Designing a minibinder for a HicA family toxin

The starting design is a 68-residue helical minibinder that lays its third helix across the strands of a bacterial HicA family toxin, from a type II toxin-antitoxin system.

Target sequence: MSKIEKLFGKIKNNPKNVRFEEIEQLLLDIGFEERQARRGSSHYIFYHEKLEKNVVIPKPHKDKHVKPIYIKKALIAIEILERRMD

Starting design: MEEFIREFTEKLREFRRDPSFERADELERILKKYKDLEGTDEYYDLMAEFYTLFYPYDEEIEERERRQ

A model of the two together, with the target as the first chain:
Amino acid sequence: MSKIEKLFGKIKNNPKNVRFEEIEQLLLDIGFEERQARRGSSHYIFYHEKLEKNVVIPKPHKDKHVKPIYIKKALIAIEILERRMD
Amino acid sequence: MEEFIREFTEKLREFRRDPSFERADELERILKKYKDLEGTDEYYDLMAEFYTLFYPYDEEIEERERRQ
């Protein structure tokens, strides 16, 4: 089982305890391109050419977890992307 | 919720037709105004639609930041 598959499984099993760096690393490893929305913004935009919609994740205040809605949406996008990759 | 959807979709339509930094600023202002709705599917879906349209426009924003 790859490191990507292990990280994905960890996040999927416990979406309420995900730090920004964990979901960020998963998205980057899968091939998303990351940009901060604007200078000083908490919002990070994750682009993938095979997806119609970008994944948006606000980086929480220090030592806080990402709100589960963003983890849920990111995981859905990853599953859609997985089906589209040959 | 209805107020957020009406207000945001109206401005999002304007941004889609004619993108600009000013229109992006207005959309982000609306997101902050209704931040209590954060965590709903409806809020996320509209926010993500905006940032999907915004992403190809951000090259000009990066240039603007370099000048400062």

Binder Tyr44, Met47, Tyr51 and Tyr55 cover a target patch that includes Ile45, Val56 and Tyr70. Around them, acidic binder residues pair with target Arg35, Arg38, Lys67, Lys72 and Lys73. Nothing here is measured: all structures and effects on binding are model predictions. Each round changes the binder and is compared with the current lead, initially the starting design.

Round 1. What follows from changing Tyr44 to Trp, Thr52 to Leu and Tyr55 to Thr? Result: The set is predicted to impair binding severely, and no reliable pose emerges. Tyr44 and Thr52 hydrogen-bond to the target backbone in the lead, while Tyr55 covers target Arg35, Ile45 and Tyr47. Any of the three changes could be responsible.

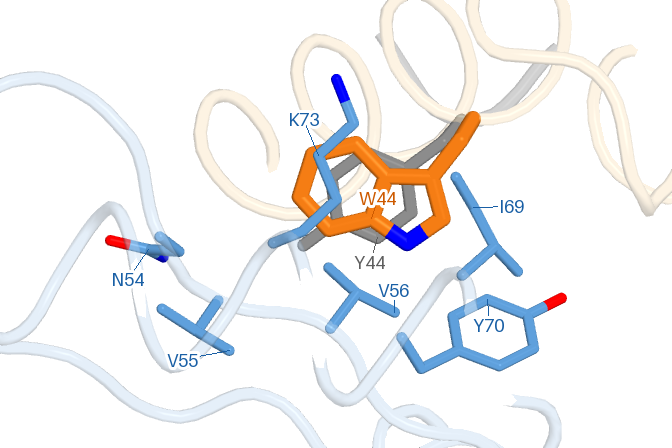
Tyr44 to Trp near target Val56, Tyr70 and Lys73, with the old side chain gray, the new one orange and target residues blue. Only one of the repeated predictions is pictured each time, with dashes for its possible hydrogen bonds; the text follows the consensus of the predictions, so the two can differ.

Round 2. How do Asp25 to Tyr and Glu38 to Ser fare? Result: The variant ranks far worse, and its placement is uncertain. Neutral side chains cannot keep the respective salt bridges to target Arg38 and Lys67, a plausible cost on this basic surface.

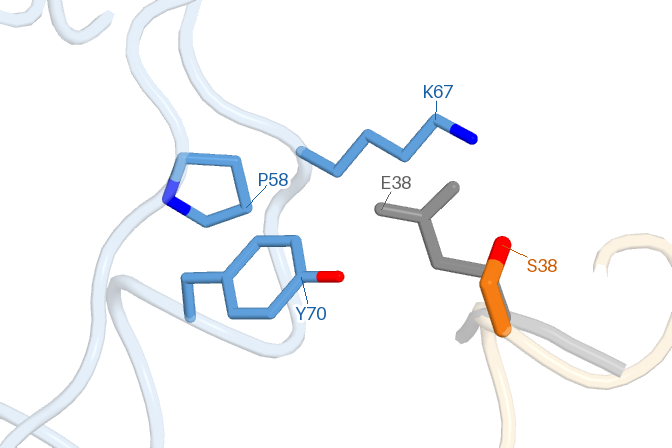
Glu38 to Ser, overlaid near target Lys67 and Tyr70.

Round 3. What about Tyr44 to Phe with Phe54 to Leu? Result: The pair is expected to hurt. Leu54 still meets target Arg38, and Phe44 still rests against target Tyr70 and Lys73, but has no hydroxyl to bond with the target's Val56 backbone. That is a likely cause, although binder Asp41 also loses its salt bridge to target Lys72.

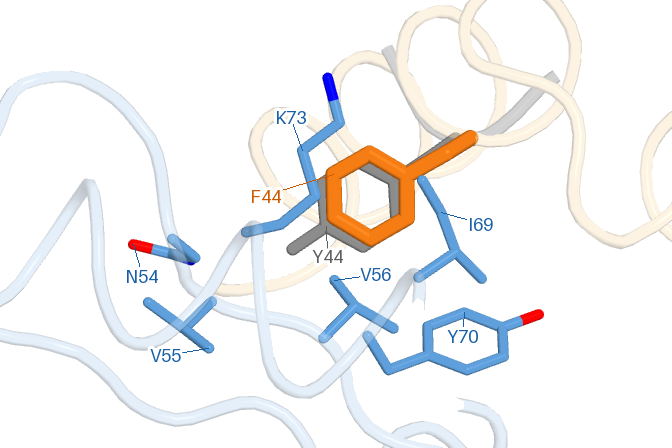
Tyr44 to Phe beside target Val56, Tyr70 and Lys73.

Round 4. What is the effect of Glu28 to Ala and Asp45 to Leu? Result: Together they are predicted to diminish binding sharply. The model settles on no pose, perhaps because the charges that pair with target Arg38 and Lys73 are both gone.

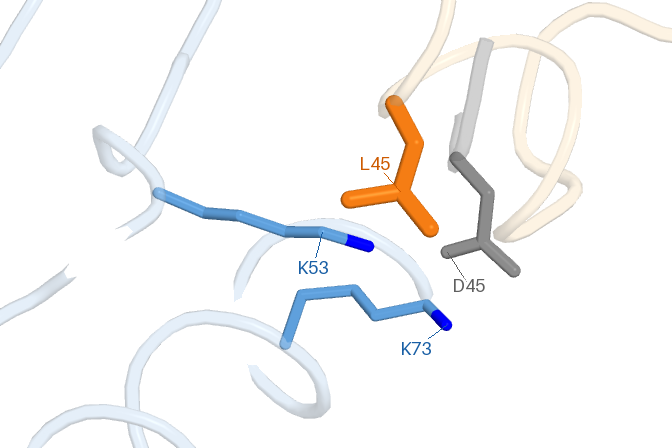
Asp45 to Leu, overlaid near target Lys53 and Lys73.

Round 5. Where do Asp45 to Gly, Tyr51 to His and Glu65 to Ser leave the design? Result: It ranks far worse, without a dependable pose. Glycine removes the salt bridge to target Lys73 and may loosen the helix, while histidine is a smaller, more polar cover for target Ala37, His43, Ile45 and Val56. Glu65 only grazes target Arg38 in the lead.

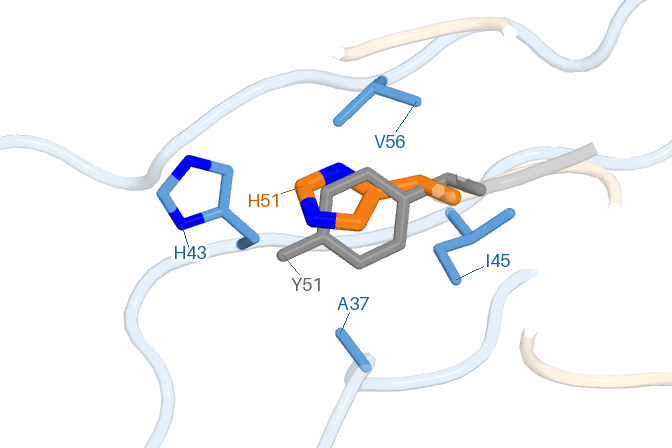
Tyr51 to His, overlaid near target Ala37, His43, Ile45 and Val56.

Round 6. What comes of Phe54 to Ile, Tyr55 to Phe and Asp58 to Glu? Result: They are predicted to be tolerated, ranking about level with the current lead, which stays. Ile54 keeps contact with target Arg38, but Phe55 loses target Tyr47 and Glu58 lets go of target Arg35. New packing elsewhere, including binder Ala48 against target Val56, may compensate.

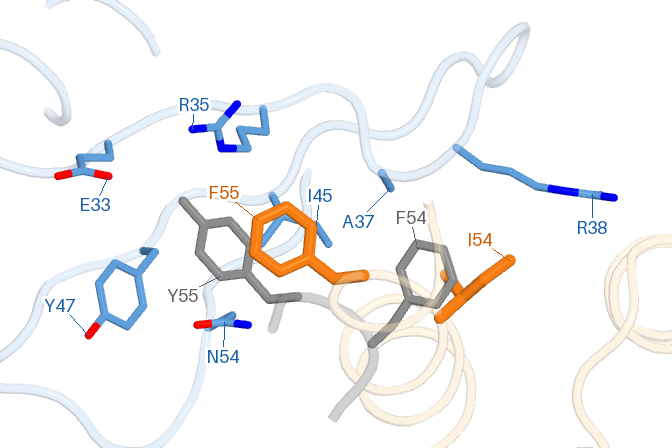
Tyr55 to Phe and Phe54 to Ile near target Arg35, Arg38, Ile45 and Tyr47.

Round 7. How does the design respond to Asp25 to Glu, Glu38 to Gln and Met47 to His? Result: The combination is expected to hurt badly, and the binder cannot be placed reliably. Position 25 keeps its charge, but glutamine cannot form the salt bridge to target Lys67. Histidine may also suit target Val56 and Tyr70 less well than flexible, nonpolar methionine.

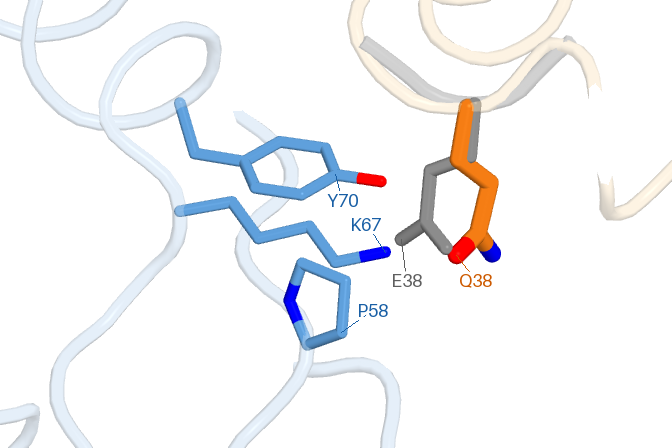
Glu38 to Gln, overlaid near target Lys67 and Tyr70.

Round 8. What happens with Gly39 to Asp and Tyr55 to Ala? Result: The pair is predicted to improve binding, and this design becomes the current lead. Ala55 touches target Ala37 instead of Arg35, Ile45 and Tyr47. Asp39, in a binder loop, only brushes target Lys67 and Ile69. Its charge may suit the nearby lysine, but the contacts do not clearly explain the gain.

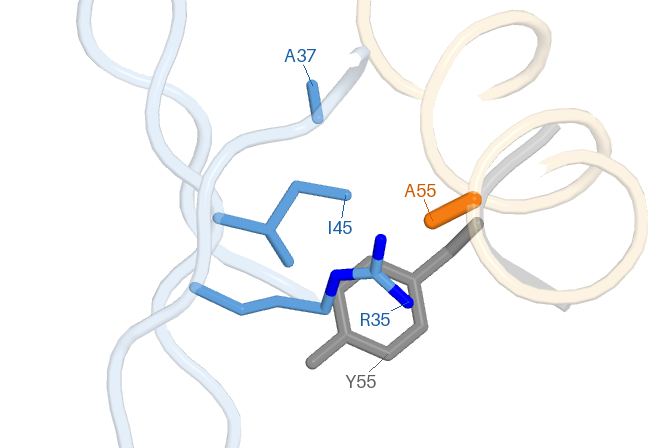
Tyr55 to Ala, overlaid near target Arg35, Ala37 and Ile45.

Round 9. How do Lys32 to Glu, Ala55 to Tyr and Asp58 to Leu compare? Result: They are predicted to boost binding, and all are carried forward. The restored tyrosine covers target Arg35, Ile45 and Tyr47 and hydrogen-bonds to target Glu33. Leu58 trades the aspartate's contacts, by now with target Arg39, for packing against target Arg35 and Ala37. Broader coverage may explain the gain; Glu32 makes no lasting contact.

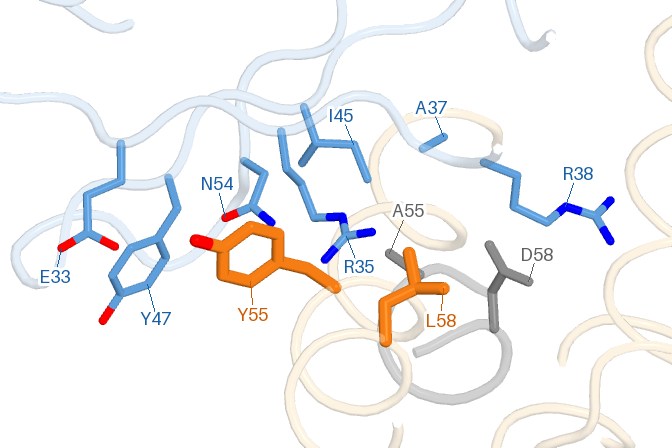
Ala55 to Tyr and Asp58 to Leu near target Glu33, Arg35, Ala37, Ile45 and Tyr47.

Round 10. What follows from Phe54 to Leu, Pro56 to Lys and Glu59 to Lys? Result: The variant ranks better and takes over as the current lead. Leu54 stays against target Arg38, and position 59 switches its salt bridge from target Arg35 to Glu33. Position 56 has no steady partner either way, but removing proline may stabilize the third helix. No single change can be credited.

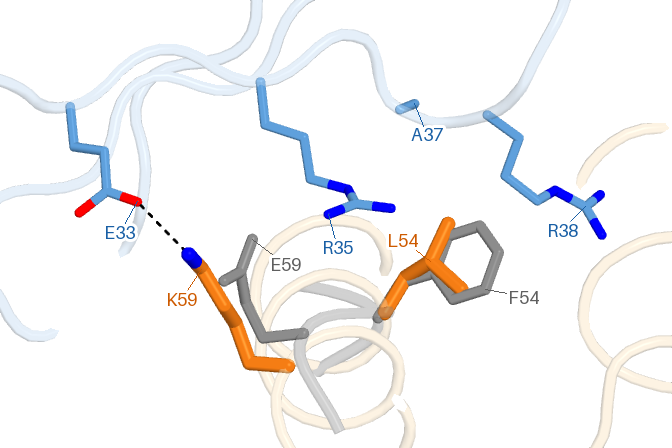
Phe54 to Leu and Glu59 to Lys near target Glu33, Arg35 and Arg38.

Round 11. What do Tyr44 to Phe and Thr52 to Val do? Result: They are predicted to be very damaging. Both residues still pack against the target, but their hydrogen bonds to the backbone of target Val56 and Asn54 vanish. Since the shapes are similar, the missing hydroxyls are the likely reason.

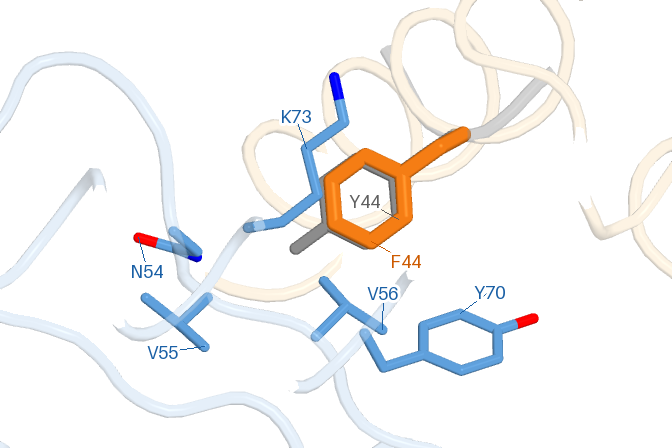
Tyr44 to Phe near target Asn54, Val56, Tyr70 and Lys73.

Round 12. What if Tyr44 to Phe and Thr52 to Val come with Tyr55 to Ala? Result: This also ranks far worse than the current lead. Both backbone bonds are again missing, Ala55 scarcely reaches target Arg35 and Ile45, and binder positions 55 and 59 both lose their hold on target Glu33.

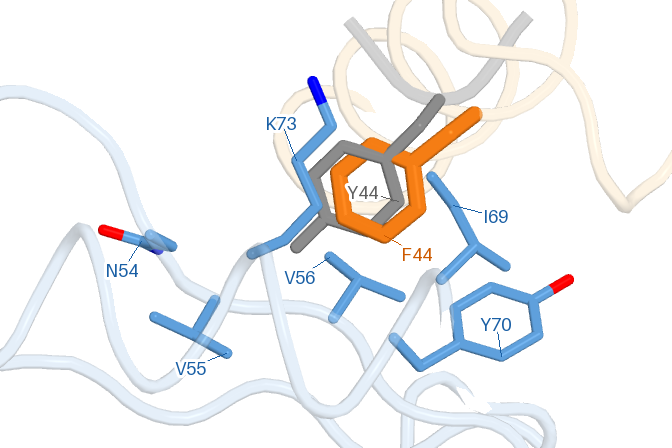
Tyr44 to Phe beside target Val56, Ile69, Tyr70 and Lys73.

Round 13. How do Thr40 to Ser, Thr52 to Ser and Leu58 to Tyr fare? Result: The trio is predicted to diminish binding. Ser40 loses only a glancing touch on target Ile69, Ser52 keeps the bond to target Asn54, and Tyr58 adds one to the backbone of target Ala37. Binder Asp41 stops packing against target Lys73, but the contacts offer no clear explanation.

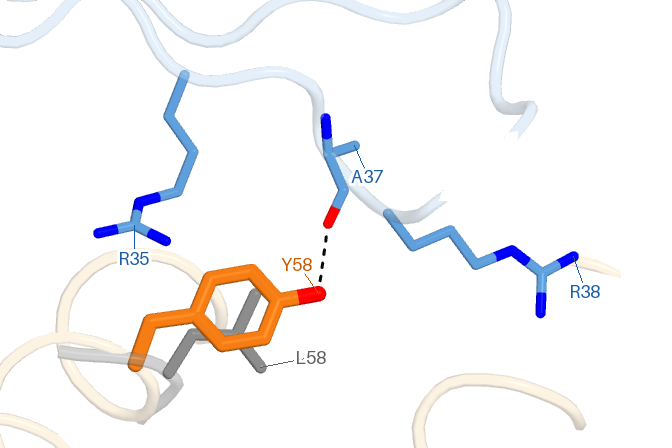
Leu58 to Tyr near target Arg35, Ala37 and Arg38.

Round 14. What is the effect of Asp45 to Glu and Lys59 to Glu? Result: The design ranks worse. The longer Glu45 reaches target Lys53 as well as Lys73, and Glu59 pairs with target Arg35 instead of Glu33. Binder Asp41, however, loses its bridge to target Lys72 and its packing against target Lys73, which may outweigh the added pairing.

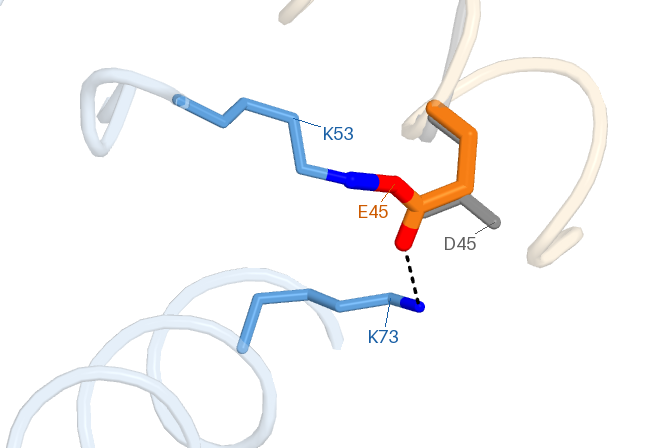
Asp45 to Glu near target Lys53 and Lys73.

Round 15. What comes of Phe21 to Leu, Ala24 to Leu and Glu38 to Leu? Result: These second-helix changes are predicted to impair binding greatly, leaving no trustworthy pose. Phe21 and Ala24 only skim target Arg38 in the lead, so suspicion falls on losing Glu38's salt bridge to target Lys67, though the binder's own packing could also suffer.

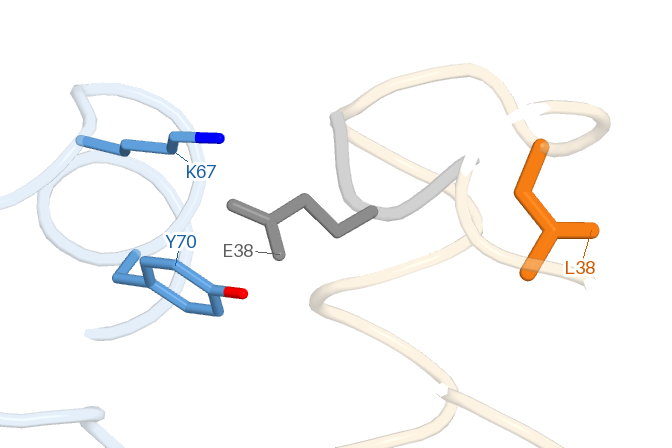
Glu38 to Leu, overlaid near target Lys67 and Tyr70.

Round 16. What happens with Glu28 to Tyr, Tyr51 to Trp and Glu62 to Gln? Result: The variant ranks far worse, with its pose unresolved. It gives up acids that pair with target Arg38 and Arg35, and tryptophan may be too bulky for the tyrosine's seat among target Ala37, His43, Ile45 and Val56.

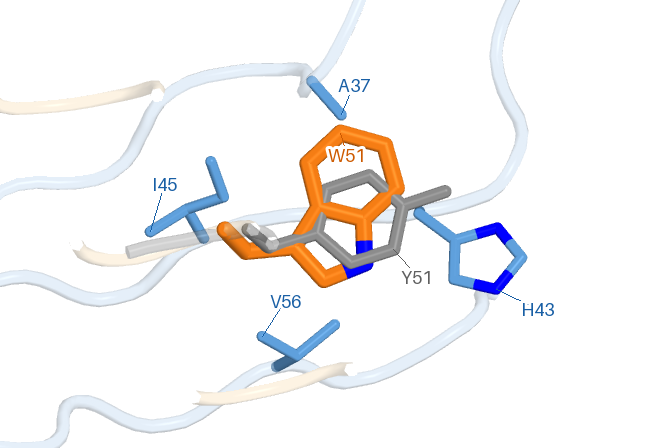
Tyr51 to Trp near target Ala37, His43, Ile45 and Val56.

Round 17. What about Glu38 to Ile, Met47 to Trp and Glu49 to Trp? Result: They are expected to hurt severely, and no convincing pose is found. The acid facing target Lys67 is again removed. The large rings may also crowd the interface, where Met47 lies against target Val56 and Glu49 just reaches target Lys53.

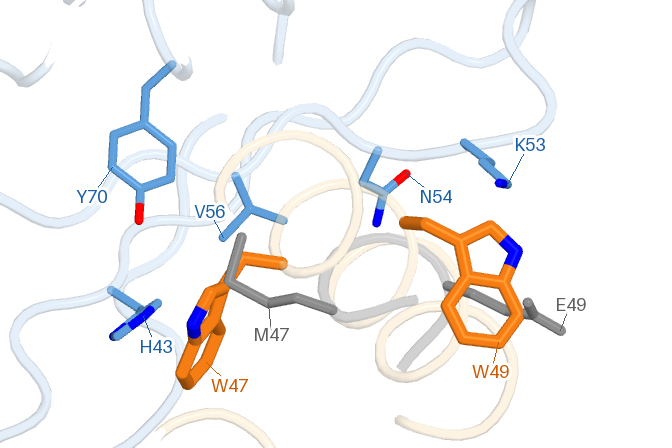
Met47 to Trp and Glu49 to Trp, overlaid near target Lys53, Val56 and Tyr70.

Round 18. Where do Asp39 to Pro, Glu49 to Arg and Thr52 to Val leave the design? Result: It ranks far worse. Pro39 gains packing against target Lys67, Ile69 and Tyr70, but Arg49 finds no steady partner and Val52 drops the bond to target Asn54. Binder Glu28 and Glu38 also lose their bridges to target Arg38 and Lys67. The new packing apparently cannot repay these polar losses.

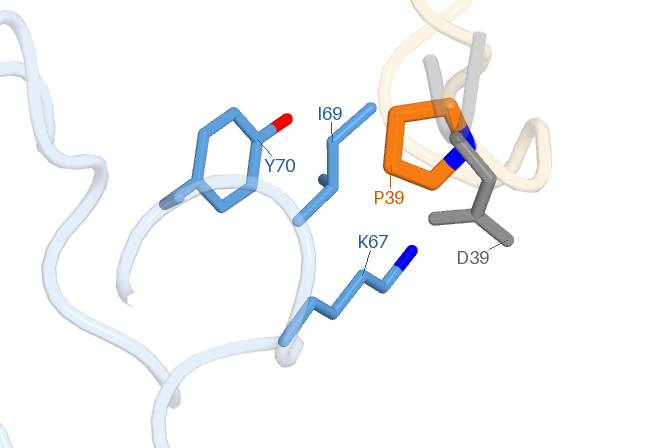
Asp39 to Pro near target Lys67, Ile69 and Tyr70.

The best design overall is the lead from round 10, which ranks far better than the start. It carries Lys32 to Glu, Gly39 to Asp, Phe54 to Leu, Pro56 to Lys, Asp58 to Leu and Glu59 to Lys, and its interface is predicted with confidence.

Final design: MEEFIREFTEKLREFRRDPSFERADELERILEKYKDLEDTDEYYDLMAEFYTLLYKYLKEIEERERRQ

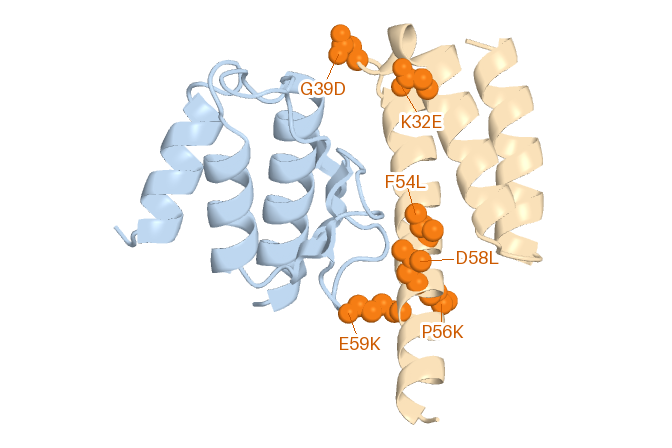
The whole final complex, with the target pale blue, the binder pale orange and side chains that differ from the start as orange spheres.

What does this target want from a binder? Because changes come in groups, each preference is an inference. The predictions favor hydroxyls that reach the target backbone from binder Tyr44 and Thr52, with Met47 and Tyr51 covering the patch around target Val56. Binder position 54 accepts several nonpolar side chains against target Arg38, and Leu58 suits target Arg35. Tyrosine at binder position 55 offers broad contact and joins Lys59 in engaging target Glu33, although phenylalanine and alanine also appear there in designs that hold their rank or improve.

Around this center, the predictions favor acids at binder positions 25, 28, 38, 41, 45 and 62, facing the target's arginines and lysines, and possibly a third helix free of proline. They argue against neutralizing those acids, removing the hydroxyls at binder positions 44 and 52, or putting tryptophan or histidine in the central patch.